Q: What chemical problem does this site on the Rhizobium LuxR family transcriptional regulator pose?

A: A binder has to cover exposed leucines while accommodating the charged side chains and polar backbone around them. The structures here, like every change in binding, come from prediction and not from measurement.

Q: The target sequence is: MKDRMLSPLEKTCLRWISRGRTIAEIALLEGKTVTEIEGYLQRALATLKAGSTEEALDKANLLEPE

The starting minibinder, with 80 residues, is: SGELLAIFKKAATKIARDGIKVAQKKGPEKANAFMQKKSKEFIKAGGFSPEAVKRFRIELVEAVRKAEREAAKKSNHNNQ

Predicted complex (target, then binder):
Amino acid sequence: MKDRMLSPLEKTCLRWISRGRTIAEIALLEGKTVTEIEGYLQRALATLKAGSTEEALDKANLLEPE
Amino acid sequence: SGELLAIFKKAATKIARDGIKVAQKKGPEKANAFMQKKSKEFIKAGGFSPEAVKRFRIELVEAVRKAEREAAKKSNHNNQ
Repeated sequence: MKDRMLSPLEKTCLRWISRGRTIAEIALLEGKTVTEIEGYLQRALATLKAGSTEEALDKANLLEPE
Repeated sequence: SGELLAIFKKAATKIARDGIKVAQKKGPEKANAFMQKKSKEFIKAGGFSPEAVKRFRIELVEAVRKAEREAAKKSNHNNQ
């Protein structure tokens, strides 16, 4: 069941958020439109069952360490 | 290399400053599109590796933050 795993771009966008980057900055960093970045983040929230990027960052950390 | 980084910083600074002008005249969405277009033109002209492109895009975001701070200083009546 891989539909709960984050794609590489979804992970990358969350990592940029955790480093304090805005969606507009992530668009420049990844060479994507703002709309595309918003889409990646929305899919990441759905995959993690999170209601916010802050909650998603917390859940992503819990999924990795152990 | 240090030479490539200097080239990236110079290009990023110009694109960022021009982008801030676009933001002031046409808003942030148009500024983002402008900077993406100029960045892609620079990358294509230089034929940079994917790794070098990542480095350049980091320099671009840093240059935008700097240009935003400079623009904010000009609009303040005080220092900074």

Each step edits the reference, the best design so far. What does Arg65Leu do in the binder's third helix?

A: Arg65 forms a salt bridge with target Glu25, hydrogen-bonds to the Gly20 backbone and sits near the like charge of Arg21. With leucine, computed binding goes down. It rests against Glu25, probably a poor partner for a hydrocarbon.

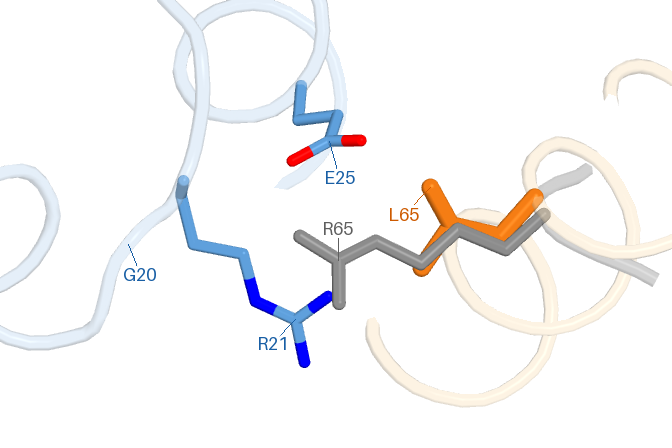
Arg65Leu beside target Gly20, Arg21 and Glu25, with the old side chain gray, the new one orange and target residues blue. These views use one predicted model apiece and draw its polar contacts as dashes; the description keeps to bonds found in a majority of the models.

Q: And Leu60Phe, on the same helix?

A: Leu60 lies against target Leu28. The edit is predicted to be severely damaging. No reliable bound arrangement emerges, so crowding by the larger ring is only a guess.

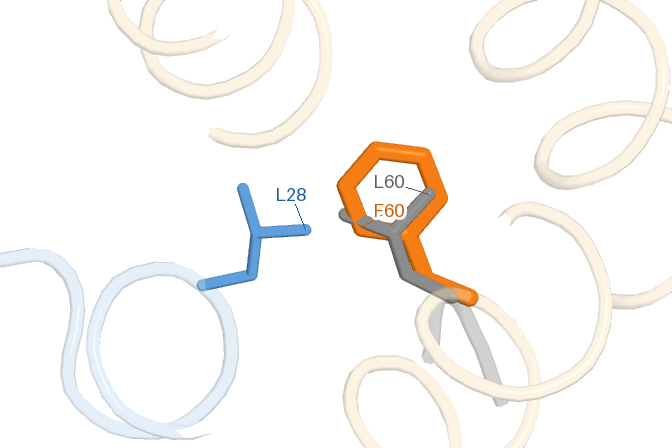
Leu60Phe with target Leu28.

Q: What about Arg57Val, also on the third helix?

A: Arg57 hydrogen-bonds to the backbone of target Leu28 and touches Leu29. Predicted affinity decreases sharply. The binder cannot be placed with confidence; perhaps valine lacks the reach needed here.

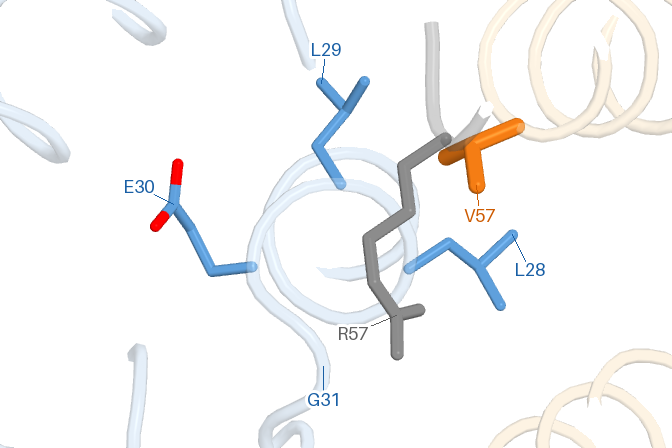
Arg57Val with target Leu28, Leu29, Glu30 and Gly31.

Q: How does Asn32Arg fare in the binder's second helix?

A: Asn32 hydrogen-bonds to the backbone of target Ala24. Predicted binding is weaker. Arginine touches target Ala24 and Val34 but loses that bond, a likely cause, and binder Leu60 leaves target Leu28.

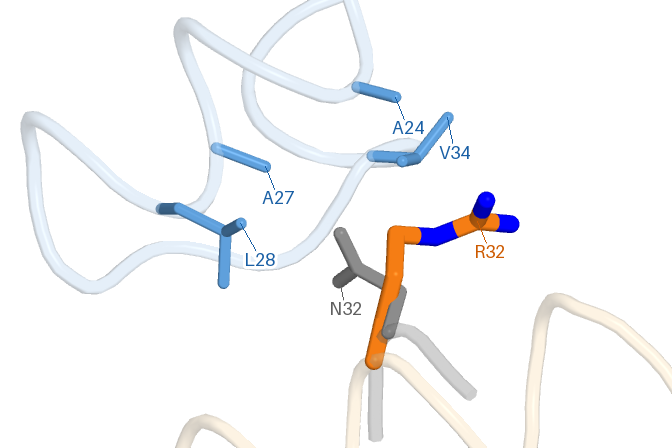
Asn32Arg with target Ala24, Ala27, Leu28 and Val34.

Q: And Asn32Gln, replacing the same partner of target Ala24?

A: Computed binding goes up, and this becomes the reference. Glutamine keeps the backbone bond and also reaches target Leu28 and Val34, though binder Gln36 loses touch with target Gly31. The extra methylene seems to add packing while preserving the amide's role.

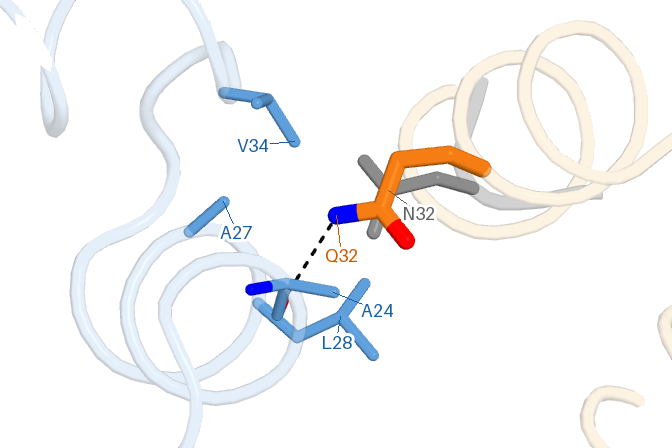
Asn32Gln with target Ala24, Ala27, Leu28 and Val34.

Q: What happens one turn along, with Met35Tyr?

A: Met35 sits against target Leu28. The edit is predicted to be advantageous and is carried forward. Tyrosine also meets Leu28, while binder Gln36 and Arg57 lose their bonds to the backbones of target Ala27 and Leu28, respectively, and binder Leu60 loses its contact. The ring may cover the leucine better, but the contacts alone don't explain the gain.

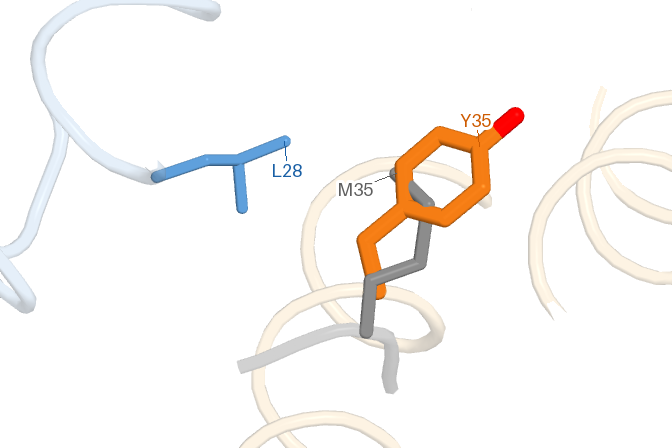
Met35Tyr with target Leu28.

Q: What about Val61Ser, in the third helix?

A: Val61 nestles among target Glu25, Leu28 and Leu29. Predicted affinity decreases. Serine touches only Leu29, and binder Gln32 and Gln36 lose target Leu28, although binder Val64 picks it up. A small polar group probably fills this largely nonpolar spot poorly.

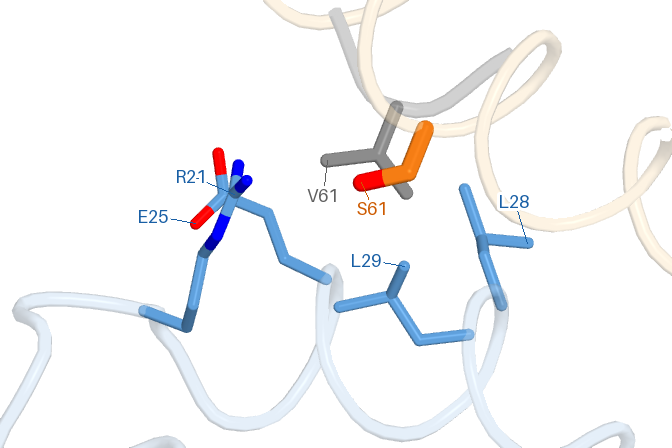
Val61Ser with target Arg21, Glu25, Leu28 and Leu29.

Q: How does Gln32Arg fare in this reference?

A: Gln32 bonds to the backbone of target Ala24 and lies against Ala24, Leu28 and Val34. Computed binding goes down steeply. Arginine retains only packing with Ala24, again suggesting that the amide's hydrogen bond matters.

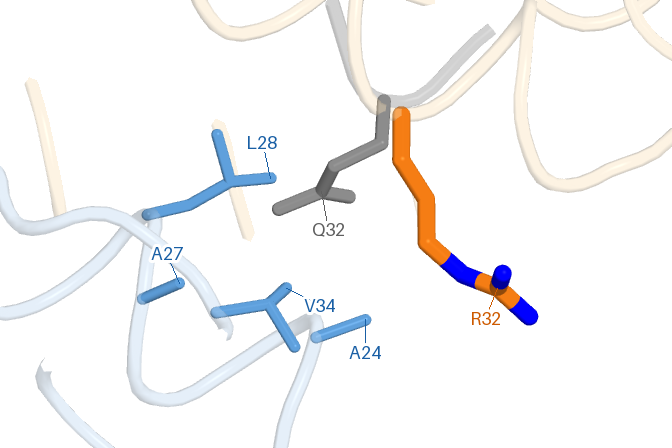
Gln32Arg with target Ala24, Ala27, Leu28 and Val34.

Q: And Gln36Leu, in the second helix?

A: Gln36 touches target Leu28 and hydrogen-bonds to the backbone of target Lys32. Predicted binding is stronger, so the edit joins the reference. Leucine lies along the target loop of Gly31, Lys32 and Thr33, while binder Gln32 slips off target Leu28. Covering the loop apparently outweighs the lost bond.

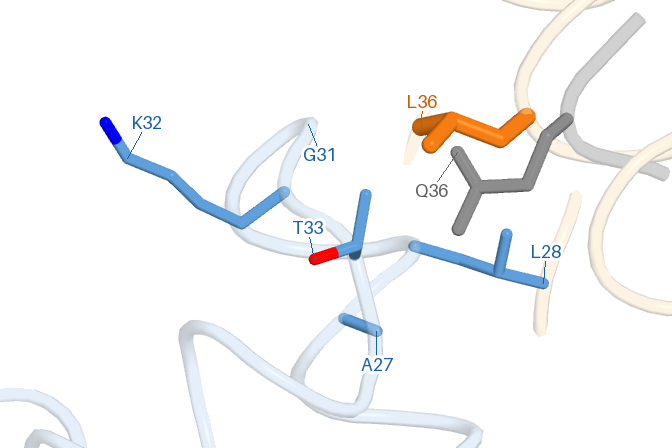
Gln36Leu with target Ala27, Leu28, Gly31, Lys32 and Thr33.

Q: What does Arg57Gln do?

A: Arg57 now touches only target Leu29. The edit is predicted to be very damaging. Glutamine meets target Ala24 instead, in a changed binding arrangement, so arginine may help keep the binder in register.

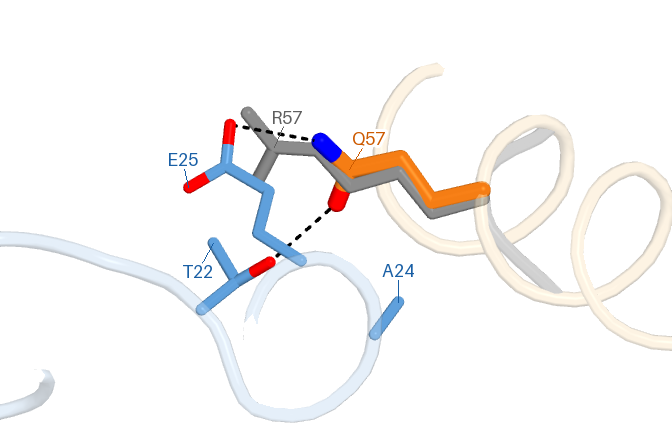
Arg57Gln, with the old binder laid onto the new pose, near target Thr22, Ala24 and Glu25.

Q: And Arg57Leu, at that same contact with target Leu29?

A: Predicted affinity decreases. Leucine keeps the contact, binder Gln32 regains target Leu28, and binder Lys40 touches target Gly31 and bonds to its backbone. Binder Arg65 loses its packing against target Glu25, but these shifts don't clearly explain the decline.

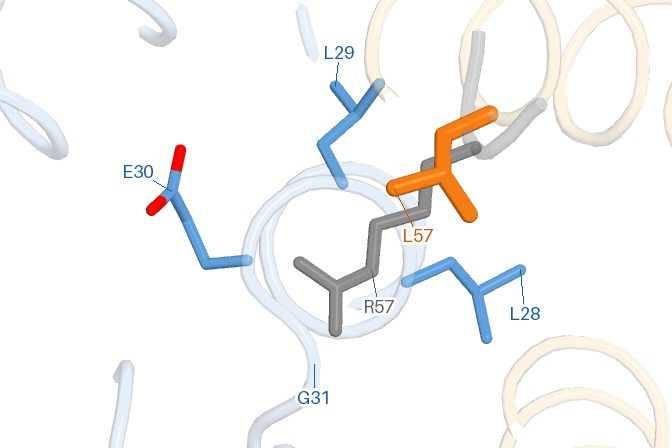
Arg57Leu with target Leu28, Leu29, Glu30 and Gly31.

Q: What follows from Gln32Gly?

A: Gln32 holds the backbone bond to target Ala24 and touches Ala24 and Val34. Predicted binding is far weaker. Glycine makes no lasting contact, and its flexibility may also loosen the helix.

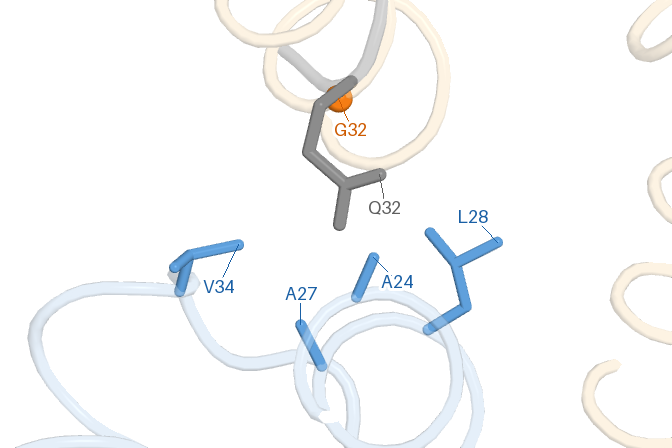
Gln32Gly with target Ala24, Ala27, Leu28 and Val34.

Q: And Lys40Ala, farther along the second helix?

A: Lys40 only grazes target Gly31. The edit is predicted to be tolerated, with binding about level, and is not kept. Alanine has no stable contact, while binder Gln32 gains target Leu28 and binder Arg57 gains target Glu30. This lysine appears peripheral.

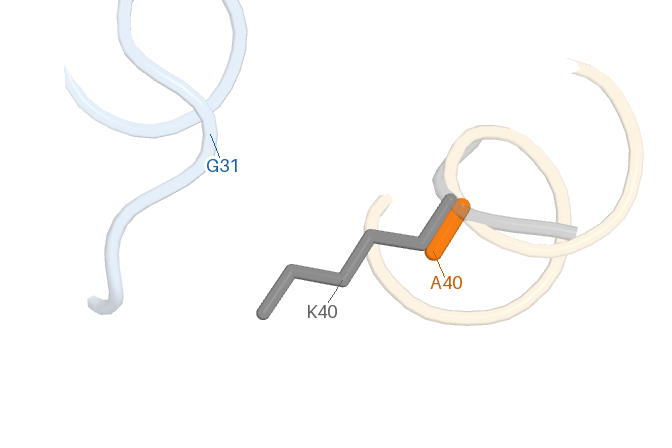
Lys40Ala with target Gly31.

Q: What about Arg57Thr?

A: Arg57 rests on target Leu29, and with threonine computed binding goes down markedly. That contact survives, binder Gln32 gains target Leu28, and binder Lys40 gains packing and a backbone bond at target Gly31. The contacts leave the loss unexplained.

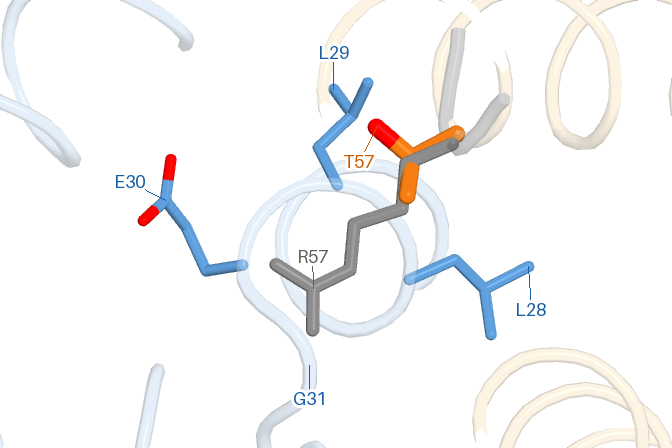
Arg57Thr with target Leu28, Leu29, Glu30 and Gly31.

Q: And Arg57Phe, putting a ring where arginine meets target Leu29?

A: Predicted affinity decreases greatly. Yet phenylalanine touches target Leu28, Leu29 and Gly31, and binder Gln32 regains Leu28. Arginine's charge or flexible length may supply something that broader contact cannot.

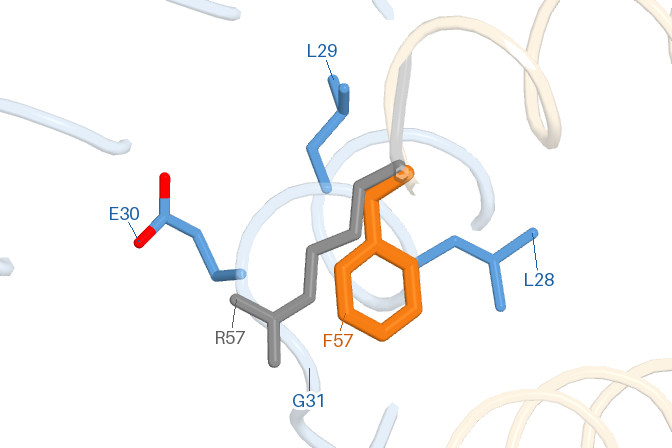
Arg57Phe with target Leu28, Leu29, Glu30 and Gly31.

Q: How does Arg65Gln fare?

A: Arg65 lies against target Glu25 and forms a salt bridge with it, close to target Arg21. Computed binding is essentially unchanged, and the reference stays. Glutamine hydrogen-bonds to Glu25, and binder Gln32 regains target Leu28. Given the leucine result, a polar partner for Glu25 seems to matter more than charge.

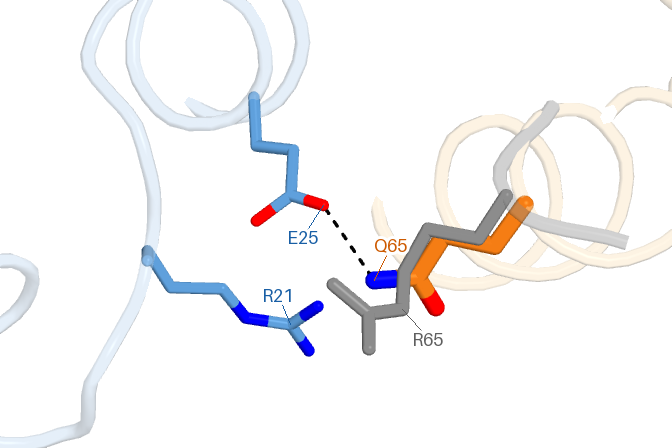
Arg65Gln with target Arg21 and Glu25.

Q: Which design is best overall?

A: The one carrying Asn32Gln/Met35Tyr/Gln36Leu. Its predicted binding is far stronger than the starting design's, and its interface is modelled with confidence. Its sequence is: SGELLAIFKKAATKIARDGIKVAQKKGPEKAQAFYLKKSKEFIKAGGFSPEAVKRFRIELVEAVRKAEREAAKKSNHNNQ

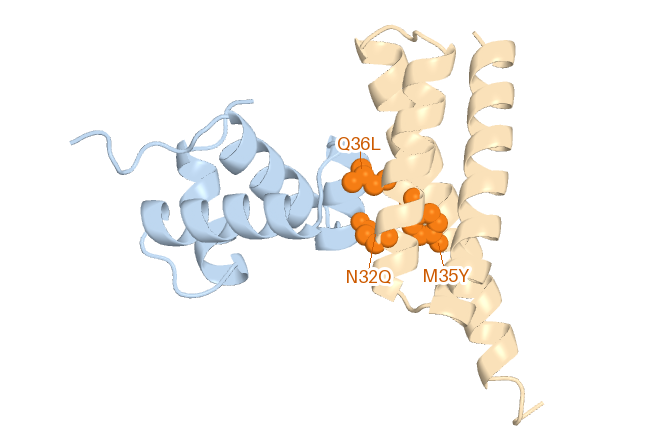
The whole complex, target pale blue and binder pale orange, with the Asn32Gln/Met35Tyr/Gln36Leu side chains as orange spheres.

Q: So what does this target want from a binder?

A: On the binder's second helix, the predictions favor glutamine at 32 to bond with the backbone of target Ala24, tyrosine at 35 over target Leu28, and leucine at 36 along the adjoining target loop. On the third, they favor arginine at 57 beside target Leu29, nonpolar valine at 61 against both target leucines, and arginine or glutamine at 65 for target Glu25. Binder Glu62 pairs with target Arg21, though no step tests its worth.

They disfavor arginine or glycine at binder position 32, phenylalanine at 60, serine at 61, leucine at 65 and every replacement tried at 57, even those that add contacts.